Nanobody design against a Klebsiella phage tail spike protein

The target was the peptidase S74 domain of a probable tail spike protein from Klebsiella phage 0507-KN2-1. The site combined several helical stretches with neighbouring strands and a short loop.

Target sequence: SDVHYKMDIVELNDAEIECAKACAKLYRRYKLKTAVAIKGEDGARYHVGTIAQLVMQAFTDAGLDWTKYGIITYESWEASDAVVETVGAVYDEEGNELVPETIMVVTPAKEAGEIYMVRYDEFNSFVMAGQEARLQALEEK

Starting nanobody (VHH) sequence: EVQLLESGGGEVQPGGSLRLSCAASGFTFSFWAMSWYRQAPGKQREWVSHILTNGSTSYAESVKGRFTISRDNAKNTLYLQMSSLRAEDTAVYYCARDIFGSDYFADVWGQGTLVTVKP

Predicted starting complex, target first:
């Protein structure tokens, strides 16, 4: 990327390098809950990545404020109520009720939620900087 | 080691109140959404309430207006204040750490605390 769009360009400091080394240990294999729900346990594929909260902990353990880095993003949303409609009763020619009045849910209620996410391009670049530092240390011995 | 330990269960008369606590250790409590679940005898475990890291709360319809979830991040403790208790609230109550606020894959569970509402 062009230097004209960037400021405060410096090397990672010692705390950031140690954090990056710790982050290299946080890769996990997992399945997505939505994929399991849709496709079943056997139909859902494995993914390799990490868990945002583990990365946040690694930053905290290194004395760094993870909110200052673009590695983790956070989003939240508010609850919303169900939208319902009343479907009228059905009667026969003699006035007998065949089907009772019914409440139909048009849009289900949505609970409040939140998500922490990892920006993998930034996370992986960070981890690689830590690995480069490890390699340099080994080569100097 | 990640641990959750519930307390505060007991016997209570209908209409009574109890406050459940869940002490958390081994992780940064404030980074995680937390939930209460319950399991009545002979039934499947059901979600009761959760509280997000931003403080937002949600409740199962059966407990709305009667139960209040809260957290104290300084004390690493989750609470459930139960009021207007009914016989159908009798269950073992579990504290859980949820990754996404889903009741399917809570990754850490407590051992539970029994709440009995006597007729």
């Amino acid at each position: 990327s062009d230097v004209h769009y960037k400021m405060d360009i410096v090397e990672l400091n010692d705390a950031e390098i140690e954090c990056a080394k710790a982050c290299a240990k946080l890769y996990r294999r997992y399945k997505l809950k939505t994929a399991v729900a849709i496709k079943g346990e056997d139909g859902a594929r494995y993914h390799v990545g990490t868990i945002a909260q583990l990365v946040m902990q690694a930053f905290t353990d290194a004395g760094l404020d993870w909110t200052k880095y673009g590695i983790i993003t956070y989003e939240s949303w508010e609850a919303s109520d169900a939208v319902v409609e009343t479907v009228g009763a059905v009667y026969d020619e003699e006035g007998n009720e065949l089907v009772p009045e019914t409440i139909m849910v048009v849009t289900p209620a949505k609970e409040a939620g939140e998500i922490y996410m990892v920006r993998y391009d930034e996370f992986n670049s960070f981890v690689m900087a830590g690995q480069e530092a490890r390699l340099q240390a080994l080569e100097e011995k | 080691e990640v641990q959750l330990l519930e307390s505060g269960g007991g016997e209570v008369q209908p209409g009574g109140s109890l406050r459940l606590s869940c002490a958390a250790s081994g992780f940064t409590f404030s980074f995680w959404a937390m939930s209460w679940y319950r399991q009545a005898p002979g039934k499947q475990r059901e979600w009761v309430s959760h509280i997000l890291t931003n403080g937002s709360t949600s409740y199962a319809e059966s407990v709305k207006g009667r139960f209040t979830i809260s957290r104290d991040n300084a004390k690493n403790t989750l609470y459930l204040q139960m009021s207007s208790l009914r016989a159908e609230d009798t269950a073992v109550y579990y504290c859980a750490r949820d990754i996404f606020g889903s009741d399917y894959f809570a990754d850490v569970w407590g051992q539970g605390t029994l709440v009995t509402v006597k007729p």

Residues are numbered sequentially along each chain, not by an antibody scheme, and every swap was in the binder. All structures and binding outcomes here were predicted computationally, and none was measured in an experiment. Each mutant was made from and compared with the reference, meaning the best design up to that point. The first reference was the starting nanobody, which could not be placed reliably on the target.

The first mutant carried N54R in CDR2, and the modelled interface deteriorated. With either the asparagine or the longer, positively charged arginine, the binder lacked a dependable pose, so no contacts explained the decline.

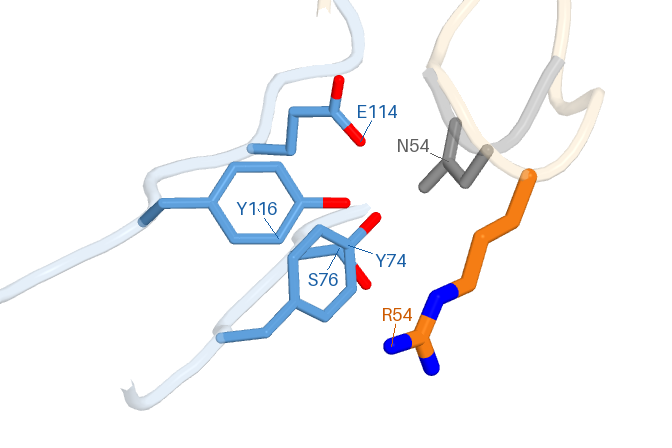
N54R is shown with target Tyr74, Ser76, Glu114 and Tyr116, with the old side chain gray, the new one orange and the target's residues blue. Here and below, any dashes link polar atoms that lie close in one sampled model; the text counts only contacts that most of the models share.

Combining N54R with S58N in CDR2 and F100N in CDR3 improved the modelled interface. A credible pose emerged, with Arg54 against target Tyr74, a favorable kind of pairing between arginine and an aromatic ring. Asn58 rested on target Glu111 and hydrogen-bonded to the backbone of Ala112 in the same loop, while Asn100 made no consistent contact. No single swap could take the credit, and all three entered the reference.

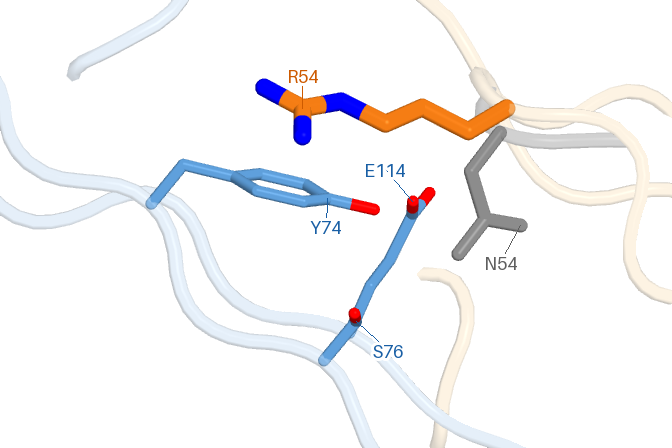
N54R is shown with target Tyr74, Ser76 and Glu114.

With the reversions R54N and N58S, plus D103R in CDR3, the modelled interface deteriorated slightly. The mutant had no reliable pose. It gave up both new CDR2 side chains and reversed the charge of Asp103, which had formed a salt bridge with target Lys33, but these effects could not be separated.

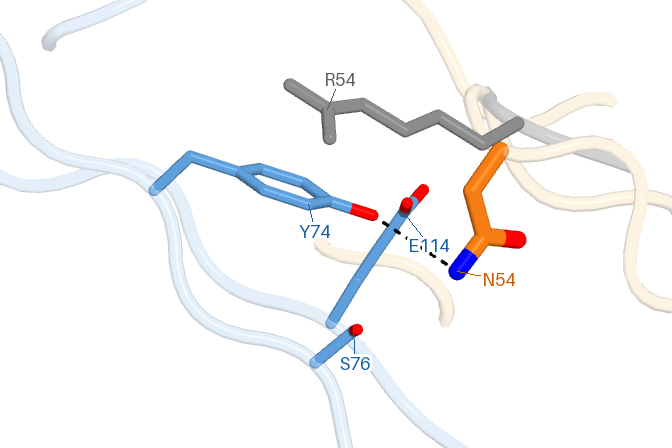
R54N appears beside target Tyr74, Ser76 and Glu114.

D103H alone brought a slight improvement in the modelled interface and was carried forward. Where Asp103 had paired with target Lys33, His103 hydrogen-bonded to target Glu111. The salt bridge was therefore dispensable, and histidine plausibly suited the acidic loop residue better than a negative charge would.

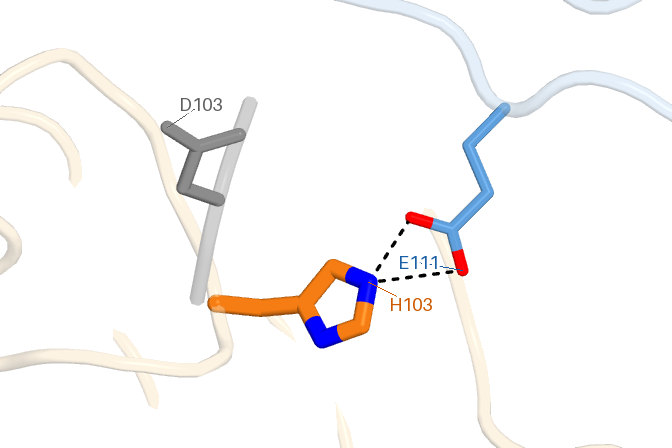
D103H is shown with target Glu111, with the old binder laid onto the new pose.

With H103Y, the modelled interface deteriorated slightly. The hydrogen bond to target Glu111 disappeared, and Tyr103 only grazed target Lys33. A new contact between binder Trp32 and target Leu54 apparently did not make up the difference, and His103 stayed.

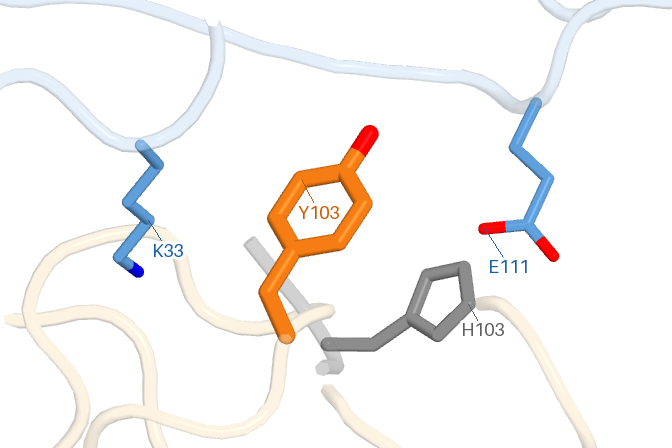
H103Y is shown with target Lys33 and Glu111.

When N58S was made by itself, the modelled interface deteriorated. Asn58 had touched target Glu111 and bonded to the backbone of target Ala112, whereas the serine mutant could not be placed with confidence. Serine can also form hydrogen bonds, but it may have been too short to reach this loop.

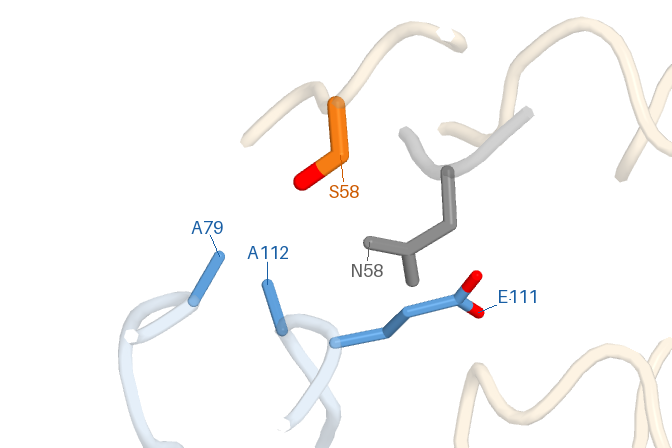
N58S appears with target Ala79, Glu111 and Ala112.

W32Y, in CDR1, improved the modelled interface and joined the reference. Both rings lay against target Gln53, but the pose shifted. Binder His50 came to rest on target Ala112, while Asn58 lost its loop contacts and Thr28 lost a backbone hydrogen bond to target Gln57. The smaller ring may have let the binder seat better overall, although the contacts alone did not explain the gain.

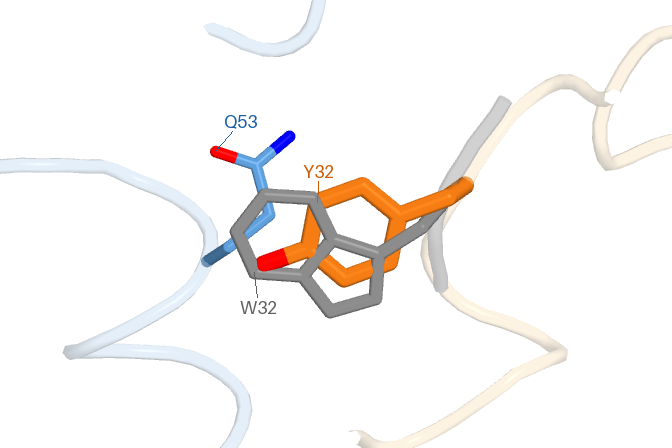
W32Y is shown with target Gln53.

A mutant with R54F, N100F and Y104W showed a large deterioration of the modelled interface. In the reference, Arg54 had met target Tyr74, and Asn100 had brushed target Trp77 and the stretch from Glu111 to Gly113. Tyr104, in CDR3, had lain along target Lys33 and hydrogen-bonded to its backbone. No trustworthy pose survived, perhaps through added bulk or lost polar groups, but the blame could not be assigned to one swap.

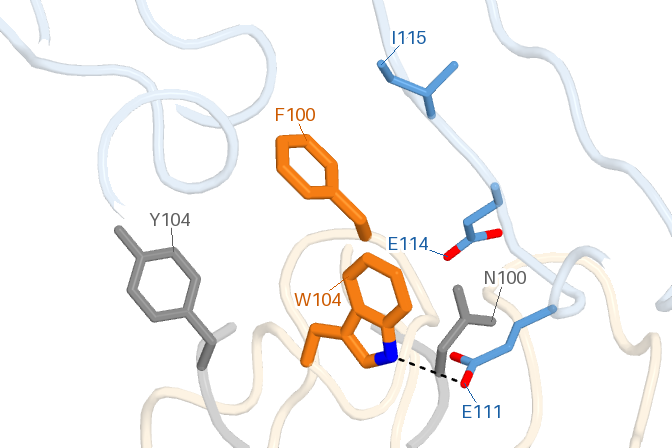
N100F and Y104W are shown with target Glu111, Glu114 and Ile115, with the old binder laid onto the new pose.

A33N, R54Y and N100G were made together, and the modelled interface deteriorated sharply. Binder Ala33, in CDR1, had only skimmed target Glu114, and the contacts of Asn100 were also light, so the firmest contact at stake was that of Arg54 with target Tyr74. Crowding at binder position 33 or a looser CDR3 could also have contributed, and with no reliable pose the cause remained open.

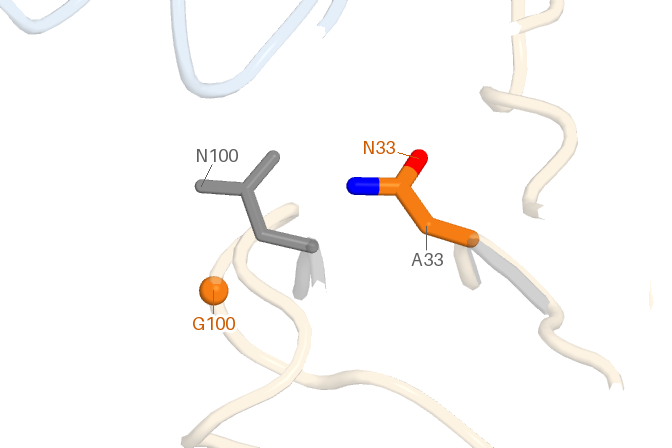
N100G and A33N are shown with the old binder laid onto the new pose and no target residue near enough to draw.

Y104E made the modelled interface deteriorate. Glu104 had a hydrogen bond from its own backbone to target Lys33 but lacked the ring's close fit against it, and no salt bridge formed. Binder Thr28, Asn58 and Ile99 gained hydrogen bonds, while Phe31, His50 and Thr53 lost their packing against target Gln57, Ala112 and Tyr116, respectively. This suggested that a ring along the lysine was worth more than an opposite charge.

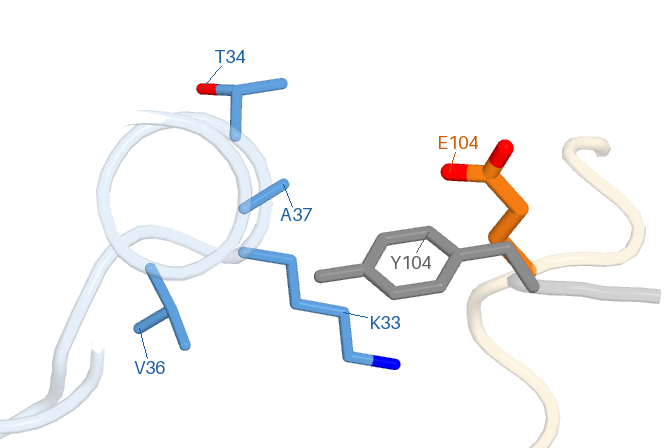
Y104E appears with target Lys33, Thr34, Val36 and Ala37.

After L52R in CDR2, the modelled interface deteriorated severely. Leu52 had fitted against target Gly113 and Glu114, and the mutant had no dependable placement. Although a glutamate lay nearby, a long, charged side chain probably could not be accommodated so close to the strand.

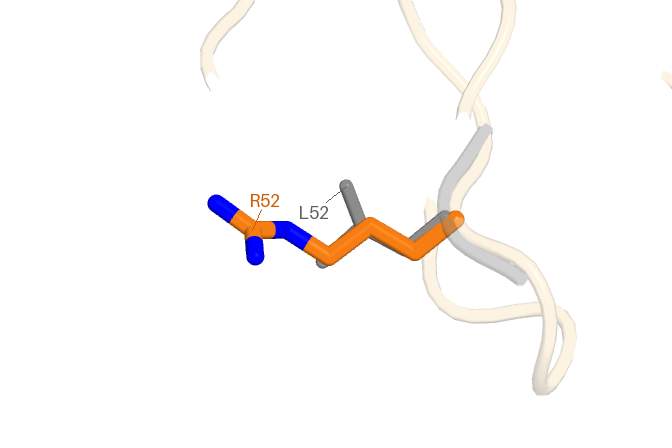
L52R is shown with the old binder laid onto the new pose and no target residue close enough to include.

With the reversions Y32W, R54N and N100F, the modelled interface probably deteriorated. Trp32 still met target Gln53, Asn54 hydrogen-bonded to target Tyr74 and through its backbone to target Glu114, and Phe100 reached target Ile51. The pose shifted, restoring the loop contacts of Asn58 and the backbone bond of Thr28. However, binder Phe31 parted from target Gln57 and Trp66, and His50 from target Ala112. Those losses may have outweighed the added hydrogen bonds.

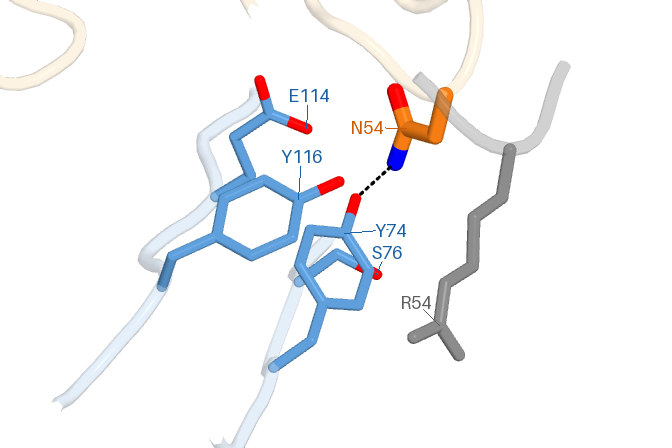
R54N is shown with target Tyr74, Ser76, Glu114 and Tyr116.

The single CDR1 swap F31L caused a large deterioration of the modelled interface. Phe31 had nestled among target Met56, Gln57 and Trp66, all in helices, and with leucine the binder found no convincing pose. Leucine is also hydrophobic, so this patch probably needed the size and flat face of a ring, which suit methionine and tryptophan neighbours.

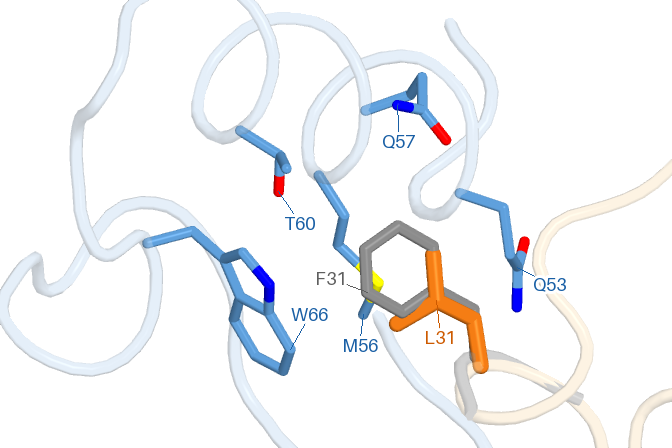
F31L is shown with target Gln53, Met56, Gln57, Thr60 and Trp66.

I99P, in CDR3, left the modelled interface essentially unchanged. Ile99 had made only glancing contact with target Glu114, and Pro99 had no lasting partner. In a shifted pose, binder Asn58 regained target Glu111 and Ala112 while His50 lost the latter, apparently an even trade. The reference kept Ile99.

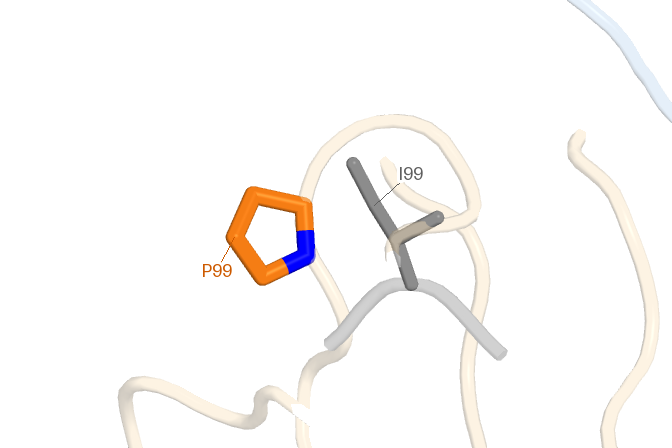
I99P is shown with the old binder laid onto the new pose and no target residue near enough to appear.

With T28Y in CDR1, the modelled interface improved, and this mutant became the reference. Thr28 had offered a hydrogen bond to target Gln57. Tyr28 instead lay across target Gln57 and Thr60 and hydrogen-bonded to target Asp61. The longer side chain probably helped by covering more of the helix while bringing a hydroxyl within reach of the carboxylate.

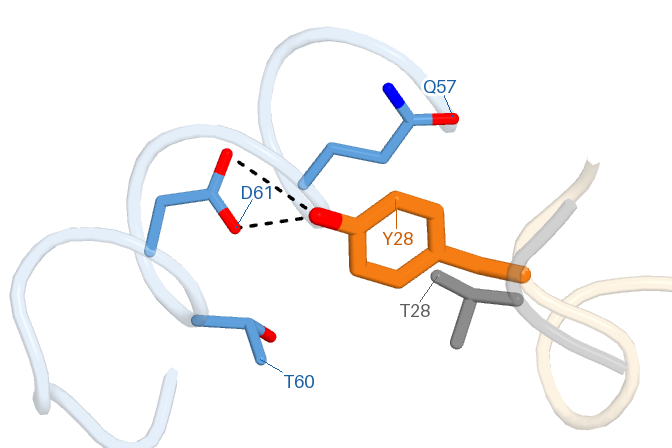
T28Y appears with target Gln57, Thr60 and Asp61.

When N100F was made alone, the modelled interface probably deteriorated. Asn100 had brushed target Glu111 and Ala112, and Phe100 made similarly faint contact with target Glu114. The pose moved, bringing binder Tyr28, Leu52 and Asn58 against target Asp61, Ala112 and Glu111, respectively, and taking binder His50 away from target Ala112. These contacts gave no clear reason for a decline.

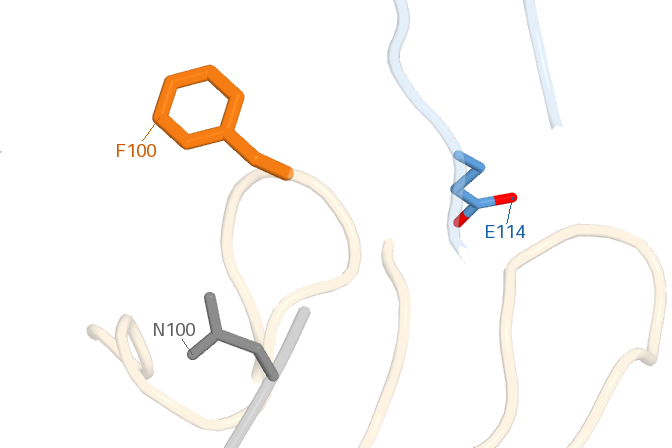
N100F is shown with target Glu114, with the old binder laid onto the new pose.

In a mutant combining Y28T, Y32S and Y104Q, the modelled interface deteriorated. Thr28 went back to a hydrogen bond with target Gln57, Ser32 lost touch with target Gln53, and Gln104 left target Lys33 to rest on and bond with target Glu111. Binder Phe31 gained target Gln53 but lost Trp66, and binder Leu52 parted from target Gly113. New contacts of binder Ile99 with target Lys33 and between the backbones of binder Asn100 and target Glu114 apparently did not compensate. Losing aromatic surface was a likely cause, though the share of each tyrosine could not be determined.

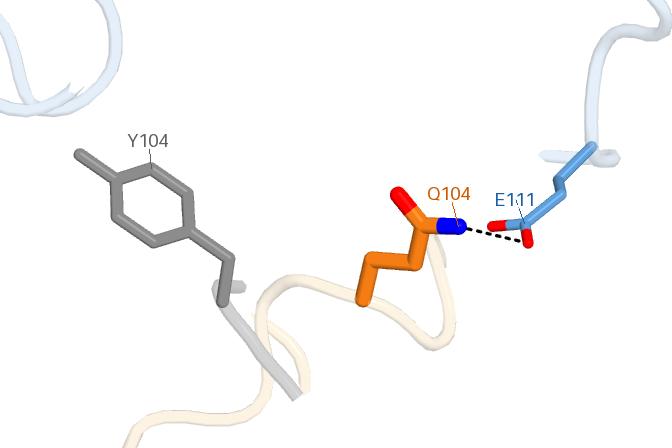
Y104Q is shown with target Glu111, with the old binder laid onto the new pose.

The best design overall carried T28Y, W32Y, N54R, S58N, F100N and D103H. Its modelled interface was greatly improved over the start, although the prediction was only moderately confident.

Final nanobody sequence: EVQLLESGGGEVQPGGSLRLSCAASGFYFSFYAMSWYRQAPGKQREWVSHILTRGSTNYAESVKGRFTISRDNAKNTLYLQMSSLRAEDTAVYYCARDINGSHYFADVWGQGTLVTVKP

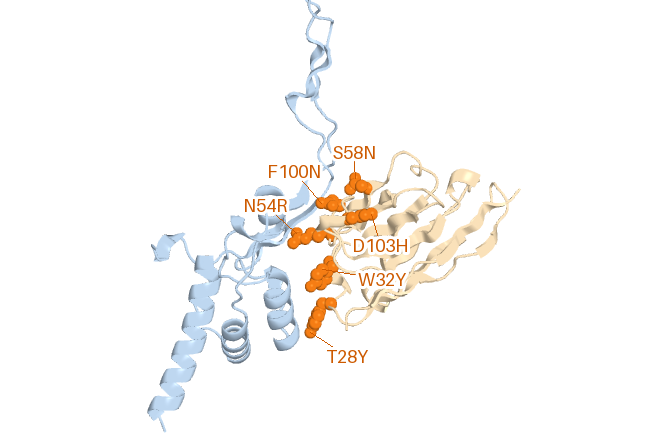
The whole final complex is shown with the target pale blue, the binder pale orange and the side chains that differ from the start as orange spheres.

The predictions favored aromatic side chains against the target's helices. In the binder's CDR1, that meant Phe31 against target Met56, Gln57 and Trp66, Tyr28 reaching along the helix to target Asp61, and tyrosine rather than tryptophan at position 32 against target Gln53. In CDR3, Tyr104 lay along target Lys33 and bonded to its backbone, and Phe105, which was never varied, rested on target Thr34.

The target's strands and loop were held by CDR2. There the predictions favored the nonpolar Leu52 against target Gly113 and Glu114, with Arg54 against target Tyr74, although the arginine brought no gain when introduced alone. Binder His50 met target Ala112 and binder Thr53 hydrogen-bonded to target Glu114 and Tyr116, but neither was tested. Asparagine was preferred to serine at binder position 58 in an earlier pose, histidine had a slight edge at 103, and asparagine was probably better than phenylalanine at 100.

The predictions argued most strongly against trading the ring at binder position 31 for leucine or putting arginine at 52, and against the combinations that included an aromatic residue at 54. Placing an opposite charge near a charged target residue, as in L52R and Y104E, did not make up for the loss of a side chain that fitted the surface closely.